Fitting a helical minibinder to the Holliday junction resolvase RecU

This site on RecU from Clostridiaceae posed a problem of mixed chemistry. Its strands presented aromatic and aliphatic side chains, while the surrounding loops and helices carried charges. A binder had to cover the nonpolar surface without leaving polar groups buried and unpaired. All structures and binding effects described here were predicted by computation, not measured.

Target sequence: MAKNQGKRFEEDFKSSMPDYCWAYRLRDSAGTWQGGENTRFTPSNICDFIVLANKNMYLLELKTIEGTSLPFSCIRENQVKELSKIDKSNIKPVFVINFRKRERTYMVAAKKVKEFIDKAERKSIPIAWCKENGIEIEGIKKRTRFRYKLDGVLL

Starting 64-residue binder: MSREFRRKEERARKELEPDIREWADGIIEAVGEFSDSFYRMFYQAFKAAGLDDLAEELKEAREQ

Co-folded model of the target and the binder:
């Protein structure tokens, strides 16, 4: 999978955040503070974004794939385990799965993803399952980039 | 990251800071139940948002 495609989806998704959201993109950082404690870290991020909207906190893991099924190998075991452990009603851990060729995007609760992985005889998450078990996020194509309608999805 | 995105983020942060701090209190209360990875994620987020006081509170709460 091309590195630029994942970055492009993430950029388009983040630029689609409503004005009323606070959104923080998690990433590796290599920072040093010479006046005190050295705070360099390379975190093993369990998700891509933290978004605060209407007093709900969303923990978003973004996946993008060219085909019609997301291979389990694209999902880190620690991600799905950590995200699905959350049992607080105002914290919403979700996967956002973008099927590029079909131009379809779904938000699916992490617990549902874990349940599917635990029970599945296959080794991928098909688009039809995402359609039945998630919430579709409408994408509006603007020449070569997308704008995603996140209003009403991030409630 | 585009300039438009950075402007959006700054505006939202300023307008939502009281809500962010109220939400953060809930995270700090729960930090003892988090995995190390989850704790580090929130610590990093607080530091990056310029909420150093909350990051230190989170650290102190974790160490108890």
């Amino acid at each position: 999978m091309a590195k630029n495609q994942g970055k492009r989806f993430e950029e388009d998704f983040k630029s689609s955040m409503p004005d009323y959201c606070w959104a923080y993109r998690l990433r590796d950082s290599a920072g040093t503070w010479q006046g005190g404690e050295n705070t360099r870290f390379t975190p093993s991020n369990i998700c891509d974004f933290i978004v605060l909207a209407n007093k709900n906190m969303y923990l978003l893991e973004l996946k993008t794939i060219e085909g019609t099924s997301l291979p389990f190998s694209c999902i880190r075991e620690n991600q799905v385990k950590e995200l699905s452990k959350i049992d607080k009603s105002n914290i919403k851990p979700v996967f956002v799965i973008n099927f590029r060729k079909r131009e379809r995007t779904y938000m699916v609760a992490a617990k549902k993803v874990k349940e599917f992985i635990d029970k599945a005889e296959r080794k991928s998450i098909p688009i039809a399952w995402c359609k039945e078990n998630g919430i579709e996020i409408e994408g509006i194509k603007k020449r070569t980039r997308f704008r995603y309608k996140l209003d009403g999805v991030l409630l | 990251m585009s300039r438009e995105f950075r402007r959006k983020e700054e505006r939202a942060r300023k307008e939502l800071e009281p809500d962010i701090r109220e939400w953060a209190d809930g995270i700090i209360e729960a930090v003892g139940e988090f995995s190390d990875s989850f704790y580090r994620m929130f610590y990093q987020a607080f530091k990056a948002a310029g909420l150093d006081d909350l990051a230190e509170e989170l650290k102190e709460a974790r160490e108890q």

Initially, the binder's first helix lay against target W22, L52 and M57, and its second covered a patch including target Y24, I50 and L59. Each candidate was made from, and compared with, the best design so far, called the baseline.

1. D19->P in the binder was predicted to be neutral, and the baseline stood. Proline gave up a salt bridge to target K55 and only grazed A53. The pose shifted, so rearrangement may have offset the loss.

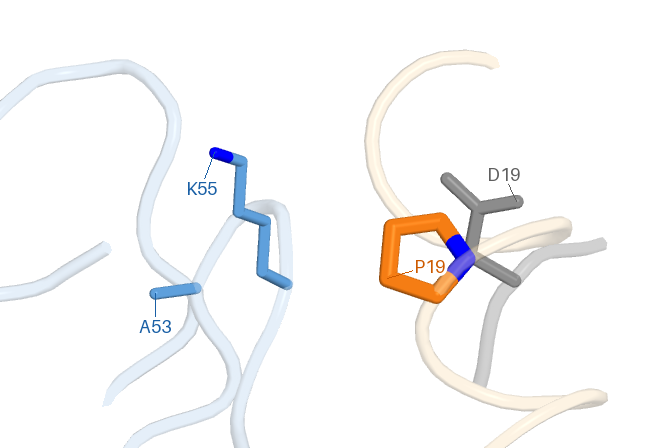
D19->P near target A53 and K55, with the old side chain gray, the new one orange and target residues blue. Throughout, dashed lines are the polar contacts of just the one model drawn; a bond that most other predictions lack is treated as absent in the text.

2. Y39->L was predicted to bind far more tightly and became the baseline. Neither side chain at this second-helix position touched the target steadily, but binder F34 gained contact with target I91, and binder F38 with target L83. The benefit was probably indirect, perhaps through better seating of the helix.

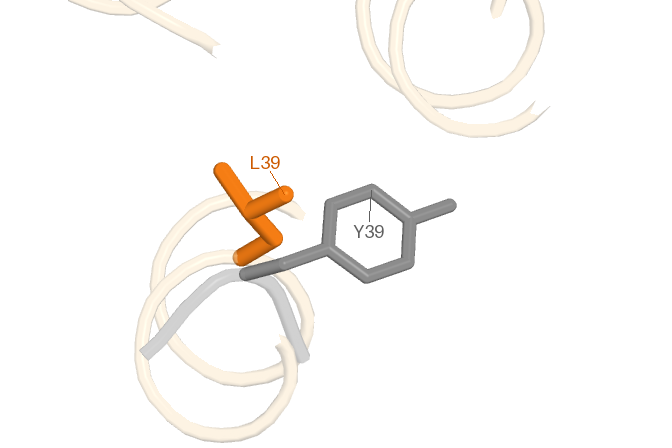
Y39->L, with no target residue close enough to draw.

3. A49->G underperformed in silico and was dropped. Alanine in the second helix had rested on target W22, which glycine scarcely reached. Losing the methyl group may have cost both packing and helical stability in this background.

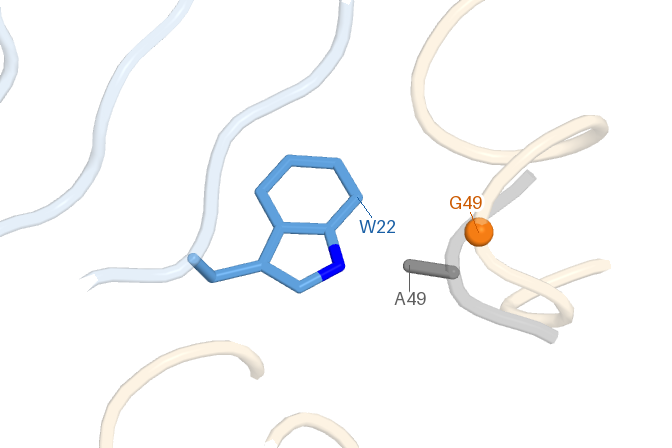
A49->G beside target W22.

4. F38->V was predicted to be beneficial and was kept. Phenylalanine had spanned target I46, L59, E82, L83 and I86, whereas valine met only I86. The smaller side chain may have let the binder settle differently, since its F5 now reached target A23 and F49.

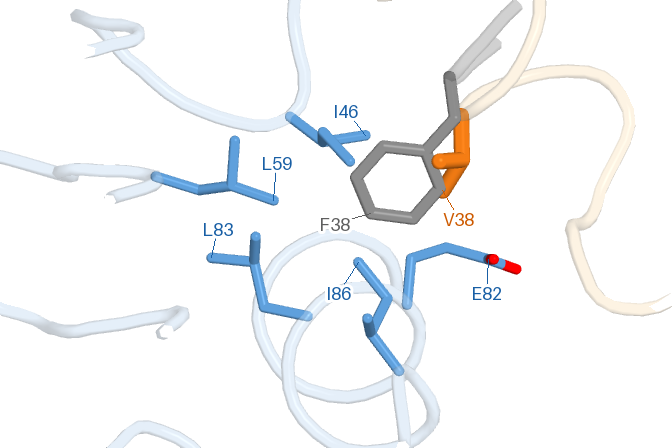
F38->V with target I46, L59, E82, L83 and I86.

5. With E9->Q, the candidate was predicted to bind more weakly and was set aside. This first-helix residue stayed against target W22 but exchanged its hydrogen bond there for bonds to the backbone of C21 and A23. Losses elsewhere may have decided the result: binder F5 left target A23 and F49, and binder K8 lost its bond to the target M17 backbone.

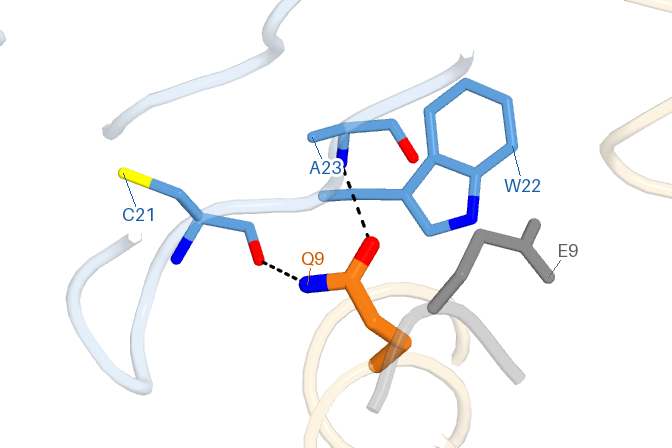
E9->Q with target C21, W22 and A23.

6. E9->Q/I20->F/W23->I outperformed the baseline in silico and replaced it. Glutamine again bonded to the target backbone. Position 20 moved from target W22 and L52 to L52 and M57, while position 23 added target N56 and N90 to its M57 contact. Since E9->Q alone had been unfavorable, redistributing bulk between 20 and 23 plausibly helped, although neither substitution was isolated.

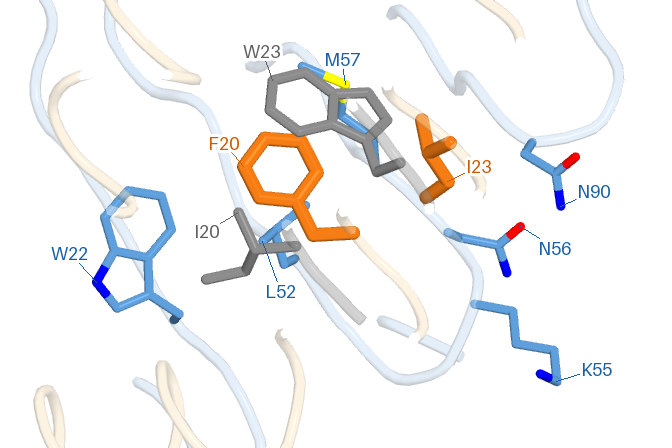
W23->I and I20->F with target W22, L52, K55, N56, M57 and N90.

7. K59->Y left predicted binding about the same and was not retained. Tyrosine in the third helix preserved contact with target W33 and added a hydrogen bond to Q34. First-helix losses, including binder A12 against target W22, may have cancelled any gain.

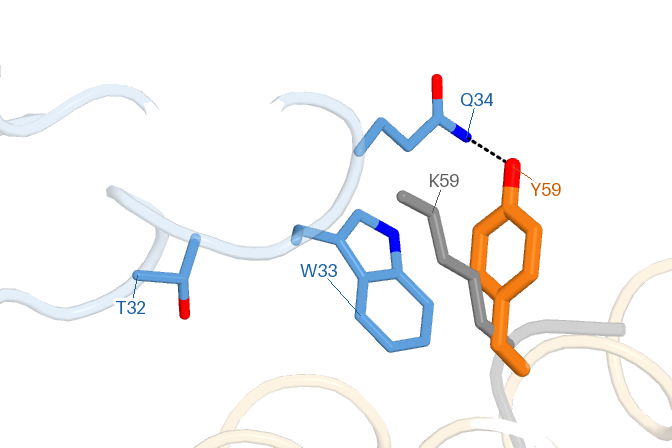
K59->Y near target T32, W33 and Q34.

8. F42->W matched the baseline in silico, so phenylalanine stayed. The larger ring kept target M57 and I91 and also reached L59. This hydrophobic patch apparently had room for extra bulk without rewarding it.

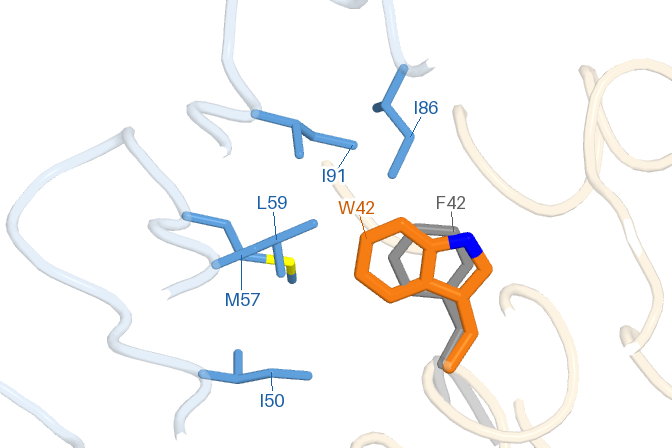
F42->W among target I50, M57, L59, I86 and I91.

9. A30->E was predicted to be neutral and was not adopted. Alanine had only brushed target K88, whereas glutamate formed a salt bridge with it. Surface ion pairs often repay little more than the cost of displacing water, which may have applied here.

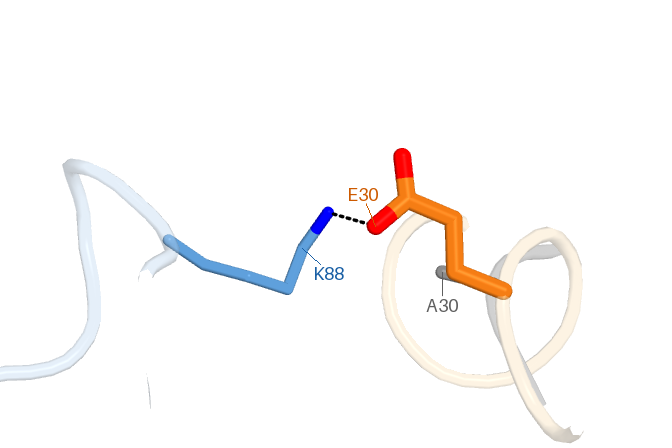
A30->E beside target K88.

10. S35->T/R40->W/R62->E made little difference in silico, and the baseline held. Threonine preserved the hydrogen bond to target E82. Tryptophan added target G31 and T32 to the W33 and P43 contacts, while glutamate stayed on target W33 and bonded to the G36 backbone. Binder Q44, however, lost its packing against target Y24, possibly offsetting the wider coverage.

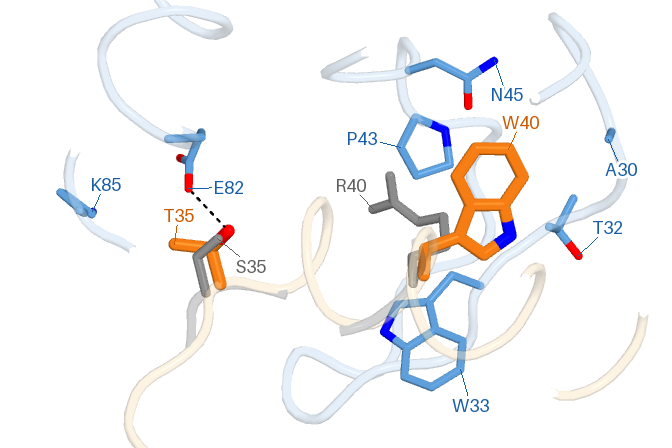
R40->W and S35->T with target residues including T32, W33, P43 and E82.

11. For F5->E the prediction was neutral, and the baseline remained. Phenylalanine had leaned on target K14, while glutamate found no lasting partner. That contact near the binder's amino terminus therefore seemed dispensable.

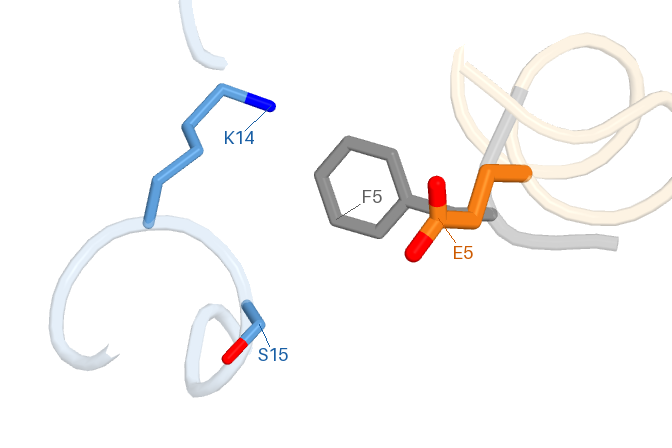
F5->E near target K14 and S15.

12. D36->E was predicted to bind about as tightly as the baseline and was passed over. Both acids hydrogen-bonded to target W33. The longer one also lay against that residue, apparently to little effect.

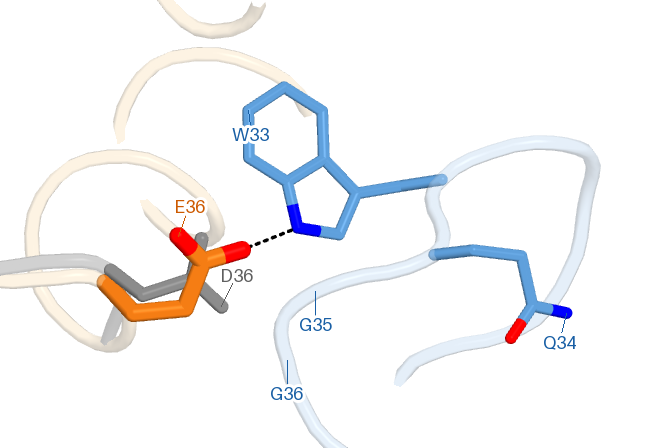
D36->E with target W33, Q34, G35 and G36.

13. F5->Q/D19->Q/I23->L performed like the baseline in silico and was not kept. The glutamines surrendered the contact with target K14 and the salt bridge to K55, again suggesting that neither was essential. Leucine stayed on target M57 and N90 while trading N56 for I91.

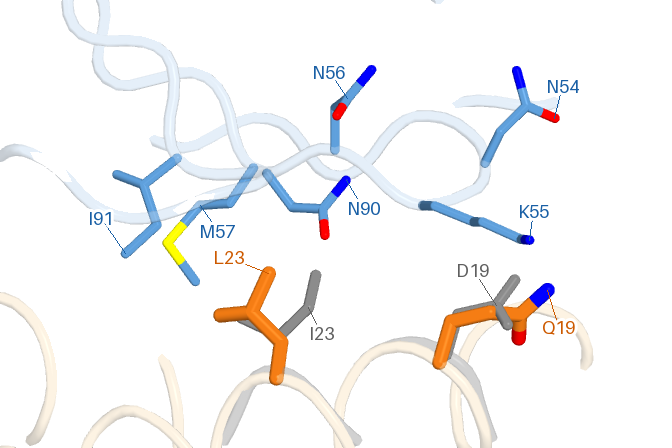
I23->L and D19->Q with target N54, K55, N56, M57, N90 and I91.

14. F5->E/F20->I/I28->S was predicted to be neutral, leaving the baseline in place. Glutamate only skimmed target K14, and isoleucine at 20 held target L52 but lost M57. Position 28 had no stable target contact in either form. An aromatic ring at 20 thus appeared optional in this combination.

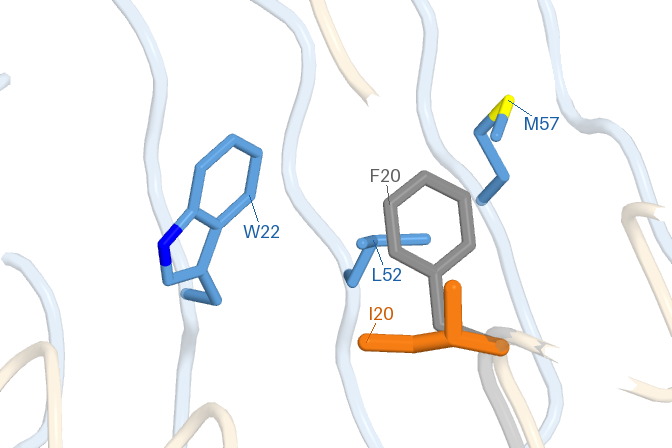
F20->I with target W22, L52 and M57.

15. L58->N was predicted to be deleterious and was discarded. Leucine had hardly reached target W33, and asparagine made no persistent contact. A polar replacement may have loosened the third helix's support of the second, where binder R40 and Q44 lost packing against target P43 and Y24, respectively.

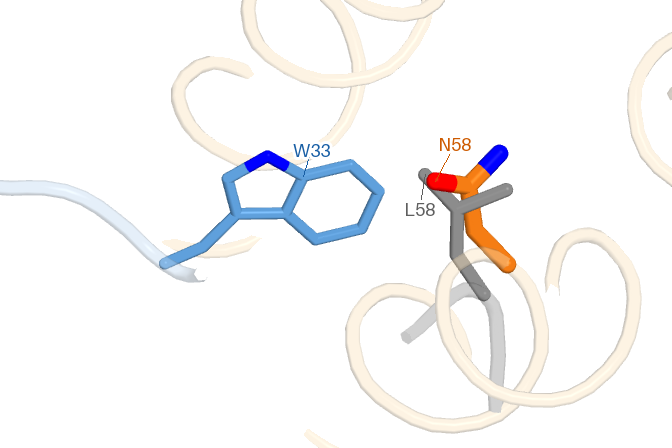
L58->N near target W33.

16. R13->K/D36->E/F42->W came out level in silico and was not carried forward. Lysine preserved contact with target W22, glutamate retained the hydrogen bond to target W33, and tryptophan again added target L59. Each substitution conserved its chemical class, which probably explained the tolerance.

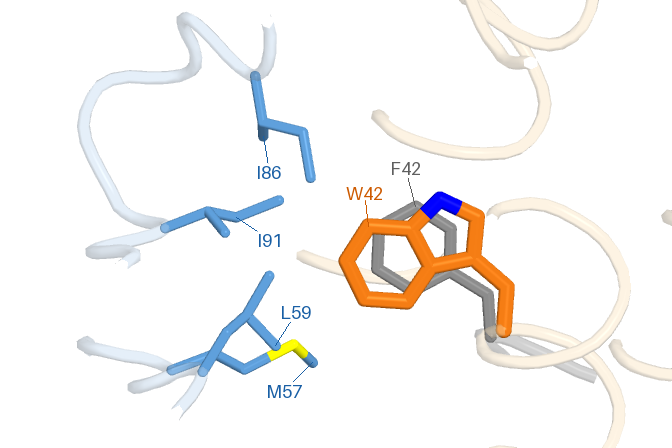
F42->W with target M57, L59, I86 and I91.

17. F20->Y/I23->V/R40->A was predicted to bind far more weakly and was rejected. Tyrosine kept target L52 but exchanged M57 for W22. Valine held target M57 while trading N56 and N90 for K55, and alanine kept target W33 but lost P43. A hydroxyl on a nonpolar patch and shorter side chains could each have contributed, but their effects were not separable.

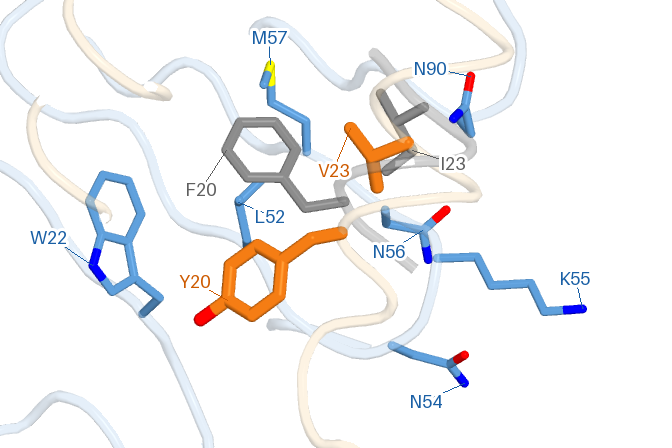
I23->V and F20->Y with target residues including W22, L52, K55, N56, M57 and N90.

18. L16->P greatly underperformed in silico, and leucine was retained. It had nestled among target C21, W22, L52 and N54, none of which proline held. Lacking an amide hydrogen, proline may also have distorted the first helix, consistent with the lost salt bridge between binder K8 and target D19.

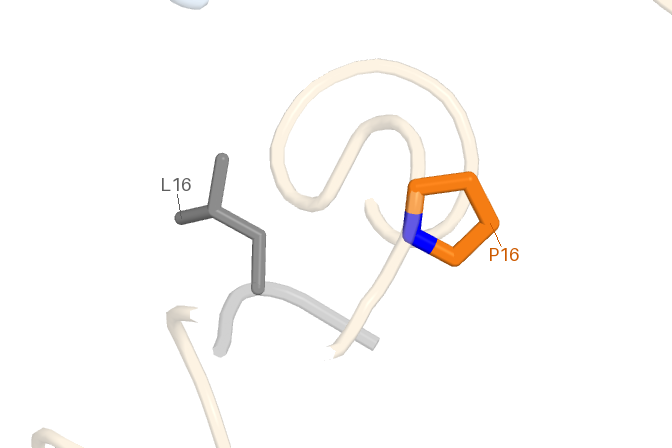
L16->P, with the old binder laid onto the new pose and no target residue close enough to draw.

19. K8->R/Q44->E/A49->G was predicted to bind more tightly and became the baseline. Arginine maintained the salt bridge to target D19. Glutamate kept the hydrogen bonds to target Y24 and the R27 backbone, and its charge may have suited that arginine. Glycine again largely released target W22, while binder M1 and F5 gained target S15 and binder A45 gained target I50. Because A49->G alone had been unfavorable earlier, its companions may have compensated, but neither could be credited individually.

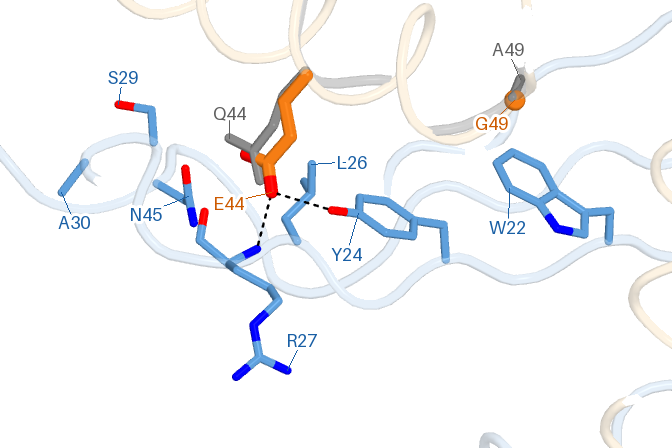
Q44->E and A49->G with target residues including W22, Y24, L26 and R27.

Candidate 19 was the best overall, with a confidently modelled interface, and it far outperformed the start in silico. It carried K8->R/E9->Q/I20->F/W23->I/F38->V/Y39->L/Q44->E/A49->G.

Final sequence: MSREFRRRQERARKELEPDFREIADGIIEAVGEFSDSVLRMFYEAFKAGGLDDLAEELKEAREQ

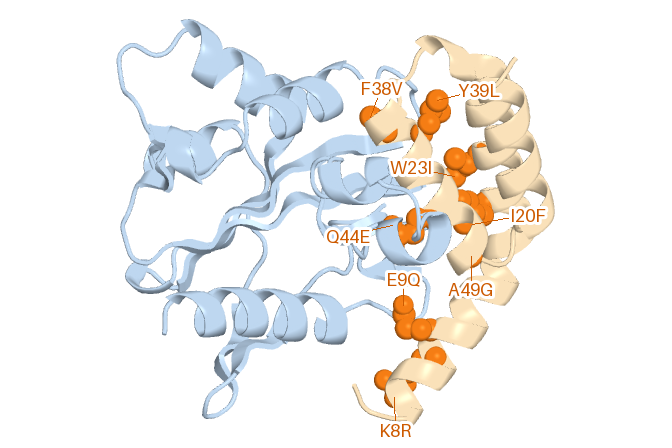
The final complex, with the target pale blue, the binder pale orange and side chains that differ from the start as orange spheres.

The predictions favored a nonpolar binder face over the target's strands. On the first helix, this meant leucine at 16 against target W22 and L52, with hydrophobic residues at 20 and 23 covering target L52 and M57. On the second, it meant valine rather than phenylalanine at 38 and an aromatic ring at 42, alongside the unvaried M41. Away from direct contact, leucine was preferred to tyrosine at binder position 39 and to asparagine at 58.

Around that face, the favored design placed a cation at 8 opposite target D19, glutamine at 9 along the target backbone, and a hydrogen-bond acceptor at 44 beside target Y24 and R27, although these were supported only in combinations. Extra contacts around target W33 or K88 brought no predicted gain. The changes to avoid were proline at 16, asparagine at 58, tyrosine at 20 combined with shortening at 23 and 40, and either E9->Q or A49->G on its own.